Mutating a minibinder against a phage tail assembly chaperone

The target is a phage tail assembly chaperone from Psychrobacter.

Target sequence: MSLRDQIAAFGAKFNVKKLEGVGVDDLYIREISAGDRETFEDMITDNSIGNKVRAFIFVKSVCDKDGKLLFNDEDIEQVAEFKYSLLEKVFNESNKLNGITLGAVDDQDVLKNS

Starting binder sequence: MSERAREAFRLLQPVVRDSPDRRRAFNAFILFVIKYDESRDPARVEELLDRLIEAARRGDADEAFRVAKQLARELAEELARQ

Predicted structure:
């Protein structure tokens, strides 16, 4: 295996997490790709499709136990019509997995003057 | 109101690469921008956004990220209360 192949294999390995208590057994999520992170940030900046960000994260995160995505971009419009509680749960858990949380700041960094 | 939060986001985005601490603050700020309209204290949010934008525009990235952390922390505490 070439060094190029080794790097590609490592870069394609995503952390996978099983979600509990979501009403579906064996629902997993995985890290989003770097390209999908950039698209996510563009959606925030552009303000062009504000309500579809949760569906975007859903299709880029929801996977089987092996990390294989179960939905694709063509599903985004359908997923946007799923139960809000499901989309919100997946969205919050995906952001935690990717380090995107409101509580991601170190307590030692918090200033008292506010 | 969301226009100010997006402006802050655009000002922080180019300088986030400078440290892992800035990346963590920026990640928290991403969620602040998405959840911004859930705040029940818009005057406080506006005050902090003004301070963030002013600091970023004068090149004081450390202060800008400090305020971004504060915005995210205050919203998280507010949402935890309901």
């Amino acid at each position: 295996m070439s060094l190029r192949d080794q790097i590609a294999a490592f870069g394609a390995k995503f952390n996978v997490k099983k979600l509990e208590g979501v009403g579906v057994d064996d629902l997993y999520i995985r890290e989003i790709s770097a390209g999908d992170r950039e698209t996510f940030e563009d959606m925030i900046t552009d303000n062009s499709i504000g309500n579809k960000v949760r569906a975007f994260i859903f299709v880029k995160s929801v996977c089987d136990k092996d990390g294989k995505l179960l939905f694709n971009d063509e599903d985004i419009e359908q997923v946007a019509e799923f139960k809000y509680s499901l989309l919100e749960k997946v969205f919050n858990e995906s952001n935690k997995l990717n380090g995107i949380t409101l509580g991601a700041v170190d307590d030692q960094d918090v200033l008292k003057n506010s | 109101m969301s226009e100010r939060a997006r402006e802050a986001f655009r000002l922080l985005q180019p300088v986030v690469r400078d440290s892992p601490d800035r990346r963590r603050a920026f990640n928290a700020f991403i969620l602040f921008v998405i959840k911004y309209d859930e705040s029940r204290d818009p005057a406080r949010v506006e005050e902090l956004l003004d301070r963030l934008i002013e600091a970023a525009r004068r090149g004081d990235a450390d202060e800008a990220f400090r305020v971004a952390k504060q915005l995210a922390r205050e919203l998280a505490e507010e949402l935890a209360r309901q």

All structures and binding effects described here are computed predictions, and none has been measured.

1. Do the binder mutations Q13P and F32Y cost anything in binding to the target? Yes, predicted binding drops. In the starting design, binder Gln13 hydrogen-bonds to target Glu41, while binder Phe32 only grazes target Leu102. The candidate cannot be placed reliably on the target. Proline cannot make that hydrogen bond and may distort helix 1, though its effect is not separated from that of F32Y. The starting design stays.

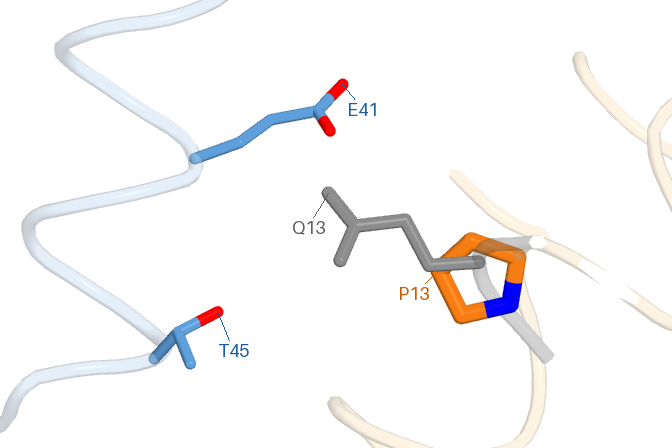
Q13P overlaid on the earlier pose near target Glu41 and Thr45, with the old side chain gray, the new one orange and target residues blue. These views use one predicted model apiece and draw its polar contacts as dashes; the discussion ignores those that don't recur across predictions.

2. What are L31F and K35F likely to do to binding? They are predicted to diminish it. On helix 2, binder Leu31 nestles against target Phe91, Ile100, Thr101 and Leu102, and binder Lys35 forms a salt bridge with target Glu88, despite lying near target Arg54. No dependable bound arrangement emerges for the candidate. Crowding by the rings or loss of the salt bridge could be responsible.

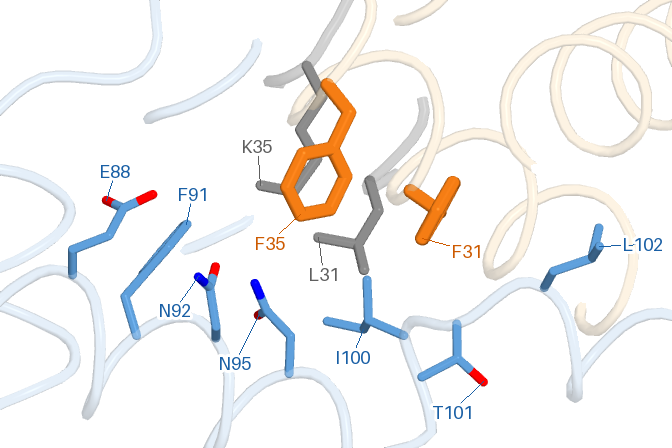
L31F and K35F with target residues including Glu88, Phe91, Ile100 and Leu102.

3. Do F26G, N27Y and L31I reduce the binder's affinity? Yes, predicted affinity falls sharply. Before mutation, binder Asn27 hydrogen-bonds to target Arg37 and the backbone of target Gly99, binder Leu31 covers the patch around target Ile100, and binder Phe26 brushes target Glu41. The candidate's position is too uncertain to assign new contacts. Glycine and the beta-branched isoleucine may weaken helix 2, and tyrosine may be too bulky.

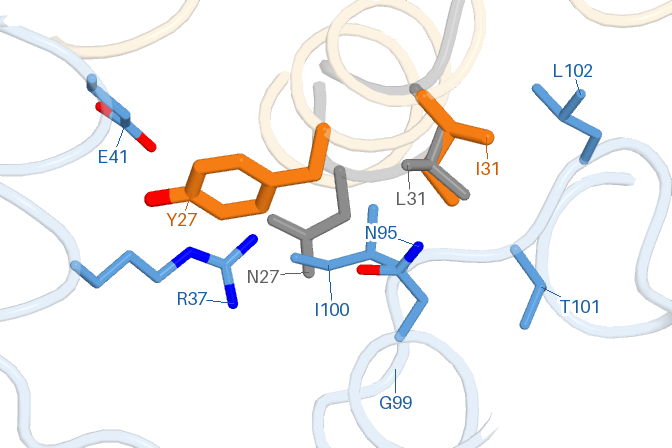
L31I and N27Y with target residues including Arg37, Gly99, Ile100 and Leu102.

4. Is the candidate with F9L, N27M and Q70V a better binder than the best design so far? No, they are predicted to be on par. Binder Phe9 lies against target Glu41 and Ile44, whereas leucine meets target Ile44 and Thr45. Binder Met27 gives up asparagine's hydrogen bonds but rests on target Glu41 and Ile100, so packing may compensate. Binder position 70 makes no lasting contact either way. The starting design is retained.

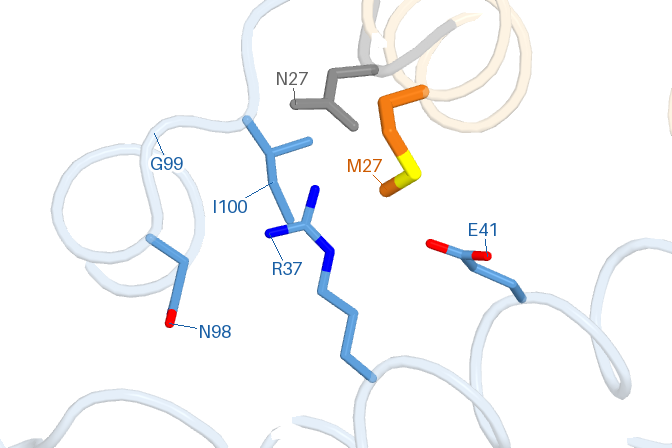
N27M with target Arg37, Glu41, Asn98, Gly99 and Ile100.

5. Do Q13R and V15A cost anything in binding? No, they bring a large predicted gain. Where binder Gln13 hydrogen-bonds to target Glu41, arginine forms salt bridges with target Glu38, Glu41 and Asp42, lies along Glu41 and hydrogen-bonds to the Glu38 backbone. Its long, positively charged side chain suits this acidic cluster and probably explains the gain, although V15A, which has no stable target contact, is not tested alone. Both mutations are carried forward.

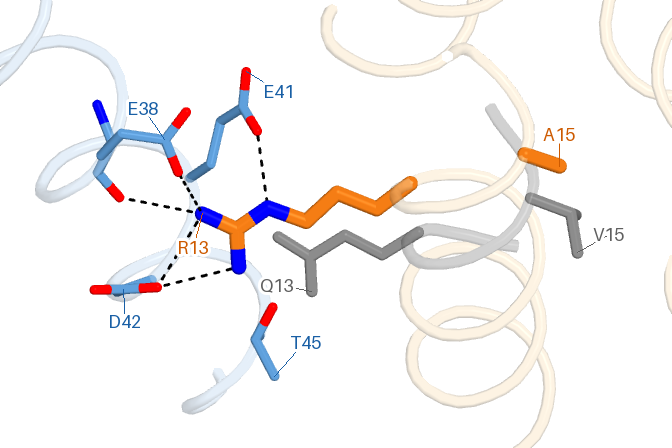
Q13R and V15A with target Glu38, Glu41, Asp42 and Thr45.

6. What are V33A, I34L and R73L likely to do to binding? They are expected to enhance it. Binder position 33 skims target Ile44 before and after, Leu34 keeps target Phe91 but loses target Phe40, and Leu73, on helix 4, replaces arginine against target Val105. The binder shifts, bringing its Met1 onto target Ile44 and its Phe26 onto target Glu41, while its Lys35 loses the bridge to target Glu88. Leucine plausibly suits the nonpolar valine better, but no single mutation can be credited. All three join the best design so far.

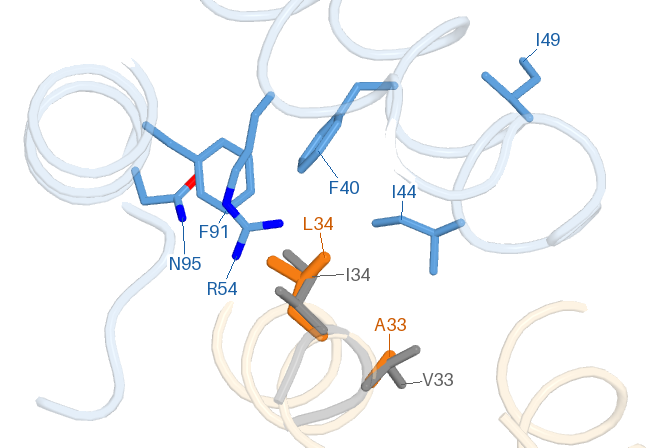
I34L and V33A with target residues including Phe40, Ile44 and Phe91.

7. Do R10E, K35E and A76M reduce affinity for the target? Yes, the computed reduction is large. In the best design so far, binder Arg10 leans on target Thr45, binder Ala76 sits against target Leu102, and binder Lys35 has no regular partner. The candidate finds no reliable placement. Methionine may overfill the space that alanine occupies, or the charge reversals may disfavor binding to a surface with acidic patches.

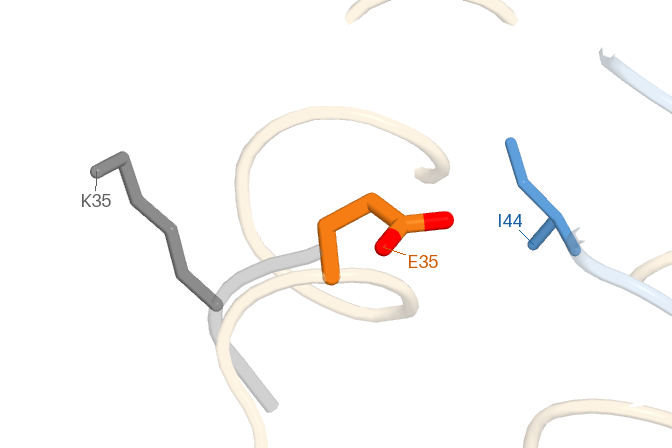
K35E overlaid on the earlier pose, with target Ile44.

8. Is the R10E and D18G candidate a better binder than the best design so far? No, their predicted binding is about equal. Binder Glu10 keeps only a faint touch on target Thr45, and binder position 18, in a loop, has no consistent contact. Neither mutation is kept. Arg10 appears dispensable, which points toward K35E, A76M or the combined changes as the previous candidate's problem.

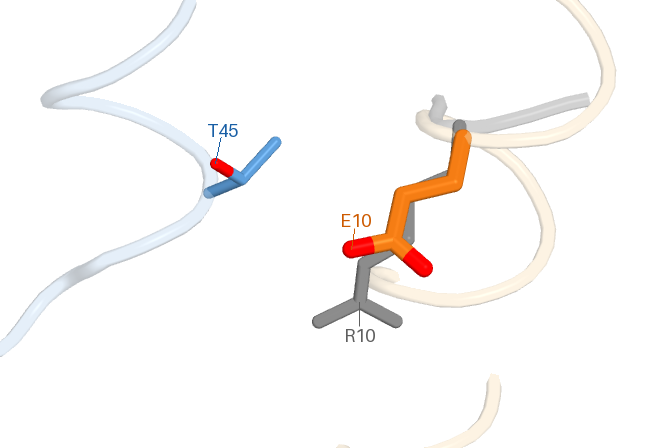
R10E beside target Thr45.

9. Do R13K, V16S and L73R cost anything in binding? Yes, a great deal of predicted binding is lost. Binder Lys13 still bridges to target Glu38, Glu41 and Asp42 but lacks arginine's backbone hydrogen bond, and binder Arg73 loses leucine's contact with target Val105. Binder position 16 has no steady partner on the target, while binder Arg17 gains a bridge to target Glu38. Salt bridges alone seem insufficient, though any of the mutations could contribute.

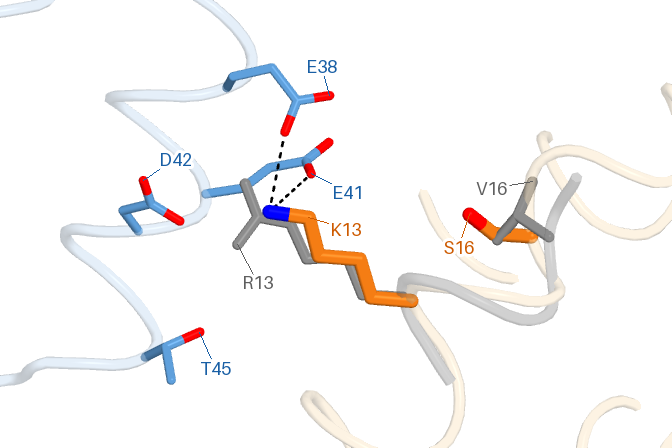
R13K and V16S with target Glu38, Glu41, Asp42 and Thr45.

10. What are F9L, N27L and Q70E likely to do to binding? They are predicted to diminish it greatly. Binder Leu9 scarcely reaches target Ile44 and Thr45, and binder Leu27 meets target Arg37, Glu41 and Ile100 without asparagine's hydrogen bonds. The binder moves, its Arg13 losing the target Glu38 backbone and its Ile30 losing target Ile100, while its Glu70 stays unengaged. Since candidate 4 tolerates both F9L and the loss of those Asn27 bonds, leucine's shape at 27, the added charge or the changed background may matter here.

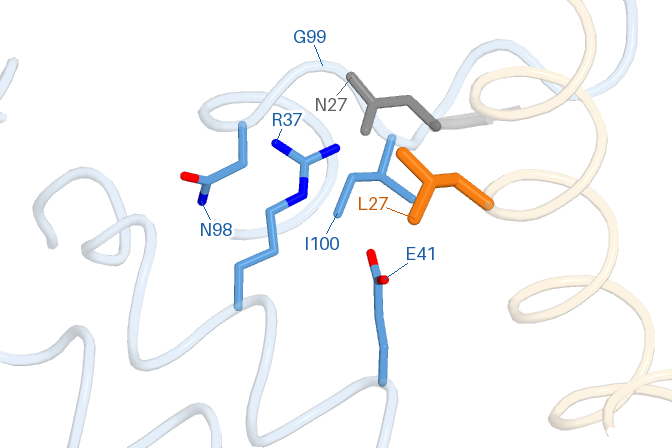
N27L with target Arg37, Glu41, Asn98, Gly99 and Ile100.

11. Do A15V, L34I and L73R reduce the binder's affinity? Yes, modelled affinity drops steeply. Each restores a starting residue, and the binder shifts on the target. Binder Ile34 still touches target Phe91 and binder Val15 makes no lasting contact, but binder Arg73 lets go of target Val105. This suggests that at least one of the binder's Ala15, Leu34 and Leu73 is valuable, without showing which.

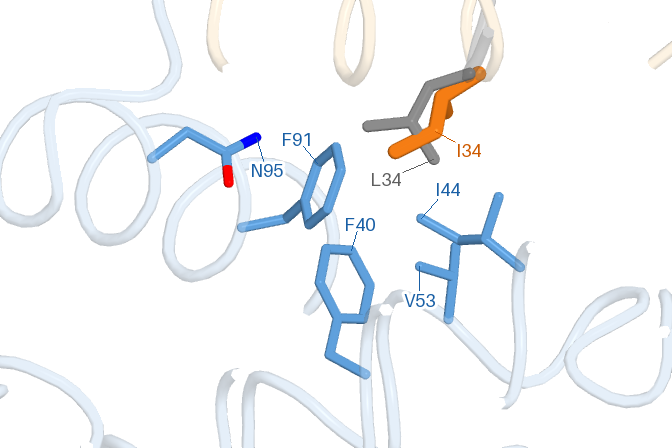
L34I with target Phe40, Ile44, Val53, Phe91 and Asn95.

12. Does the candidate with N27D and L73E bind better than the best design so far? No, it is predicted to be a far poorer binder. Binder Asp27 forms a salt bridge with target Arg37 but loses the contacts with target Gly99 and Ile100, perhaps because aspartate lacks asparagine's hydrogen-bond donor. Binder Glu73 no longer holds target Val105, a poor match for a charged group, and the pose changes. Either loss could outweigh the new bridge.

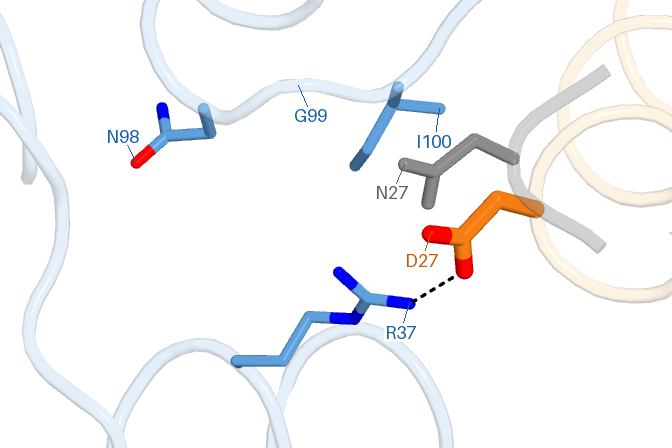
N27D with target Arg37, Asn98, Gly99 and Ile100.

13. Do A28I, L34F and E74R cost anything in binding? Yes, the predicted cost is heavy. Binder position 28 switches from target Val105 to Leu102, binder Phe34 reaches target Val53 as well as Phe91, and binder position 74 remains without a partner. Binder Asn27 stops packing against target Gly99, while binder Arg6 gains target Thr45 and Asn47. The contacts do not readily explain the loss, though larger side chains may strain the fit of helix 2.

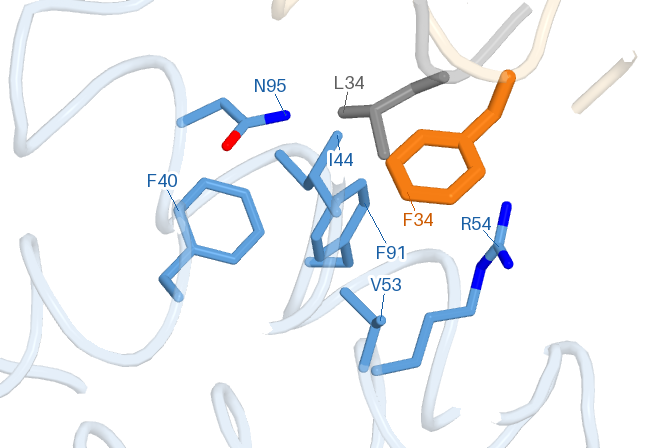
L34F with target residues including Phe40, Val53 and Phe91.

14. What are R13K and R66I likely to do to binding? They are expected to weaken it severely. Binder Lys13 keeps salt bridges with target Glu41 and Asp42 but loses both the bridge and the backbone hydrogen bond to target Glu38. Binder Phe26 also comes off target Glu41. Binder position 66 has no stable target contact in either form. Both lysine candidates fare badly, suggesting that arginine's reach and hydrogen bonding matter, although neither isolates R13K.

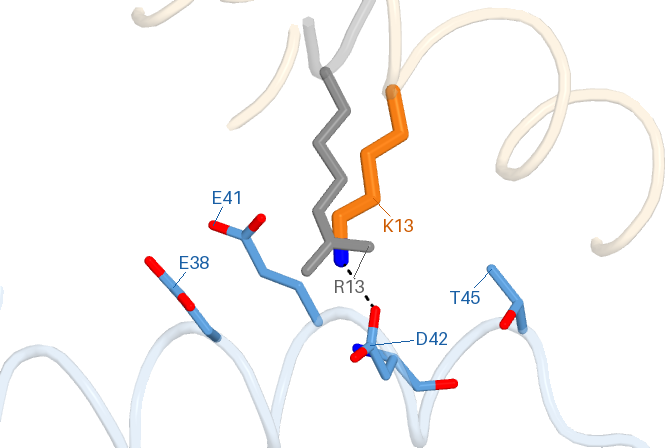
R13K with target Glu38, Glu41, Asp42 and Thr45.

15. Do L31F and L34I reduce affinity for the target? Yes, by a wide predicted margin. Binder Leu31 fits against the target loop at Ile100, Thr101 and Leu102, whereas phenylalanine only brushes Ile100. Binder Ile34 maintains contact with target Phe91. Lost packing on the loop is a likely cause, consistent with the other candidates that replace Leu31, but L34I may share the blame.

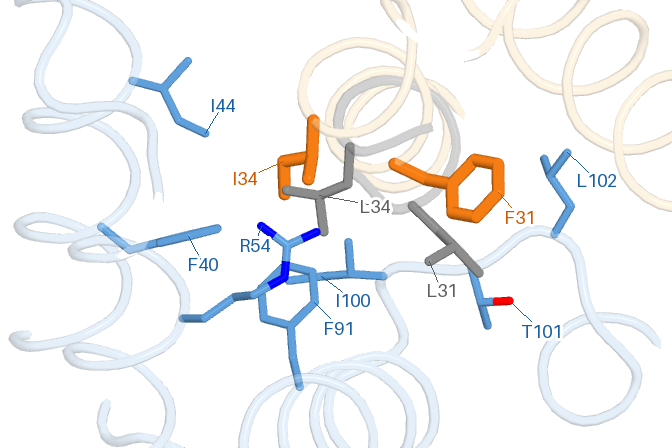
L34I and L31F with target residues including Phe91, Ile100, Thr101 and Leu102.

16. Is the R10E, I30P and K69R candidate a better binder than the best design so far? No, it is computed to be much poorer. Beforehand, binder Ile30 sits among target Phe40, Ile44 and Ile100, and binder Lys69 lies against target Val105. Afterward, no trustworthy complex is predicted. With R10E tolerated in candidate 8 and K69R preserving charge, the main suspect is proline, which could disrupt both helix 2 and its hydrophobic packing.

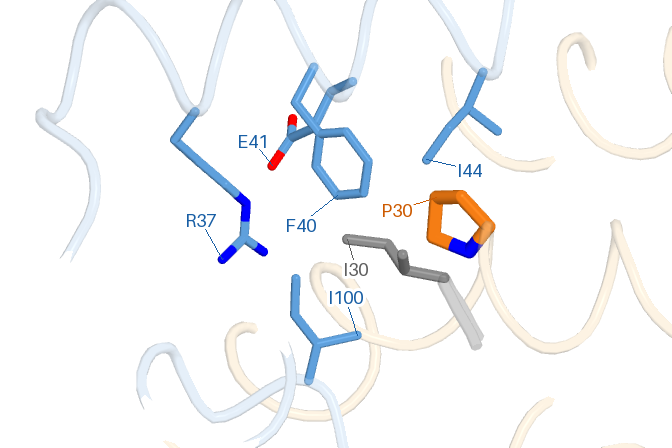
I30P overlaid on the earlier pose, with target residues including Phe40, Ile44 and Ile100.

17. Do E74D and E77Q cost anything in binding? No, predicted binding holds at about the same level. On helix 4, binder position 74 has no persistent contact with the target, and binder Gln77 gives up only glutamate's glancing touch on target Leu111. Mild changes at such peripheral sites apparently matter little. Neither is carried forward.

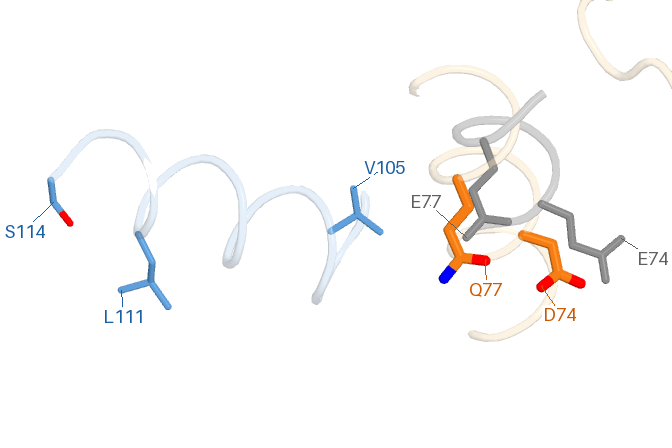
E77Q and E74D with target Val105, Leu111 and Ser114.

18. What are F26Y and I30W likely to do to binding? They are predicted to diminish it substantially. Binder Tyr26 stays against target Glu41. Binder Trp30 keeps target Phe40 and Ile100, loses Ile44 and reaches Arg37, Phe91 and Asn95. The binder repositions, pulling its Asn27 off target Gly99 and its Phe9 off target Glu41. The large ring may displace neighboring interactions even as it makes its own, though F26Y cannot be excluded.

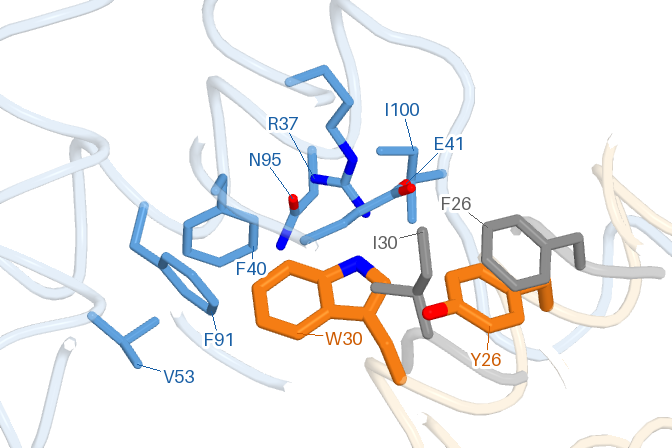
I30W and F26Y with target residues including Arg37, Phe40, Glu41, Phe91 and Ile100.

The best design overall is candidate 6, which carries Q13R, V15A, V33A, I34L and R73L and is predicted to bind far better than the start, with a confidently modelled interface.

Final binder sequence: MSERAREAFRLLRPAVRDSPDRRRAFNAFILFALKYDESRDPARVEELLDRLIEAARRGDADEAFRVAKQLALELAEELARQ

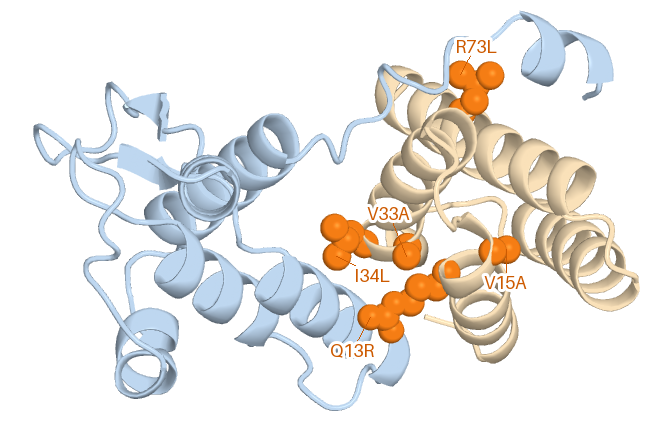
The final complex, with the target pale blue, the binder pale orange and side chains that differ from the start as orange spheres.

The predictions favor arginine at binder position 13, facing the target's acidic Glu38, Glu41 and Asp42. They also favor medium-sized aliphatic side chains on the binder: Ile30 against target Phe40, Ile44 and Ile100, Leu31 against the target loop from Ile100 to Leu102, Leu34 against target Phe91, and Leu73 against target Val105. Binder Asn27 supplies hydrogen bonds to target Arg37 and Gly99, although methionine is tolerated in one combination. Binder Phe9 and Phe26 add packing around target Glu41, while binder positions 10, 18, 74 and 77 appear to have some freedom.

The predictions disfavor proline in the binder's contacting helices, lysine at 13, aromatic rings at 27, 30, 31 or 34, larger replacements for Ala28 and Ala76, and charged residues at 73. Every candidate combines mutations, so each of these single-position preferences remains an inference.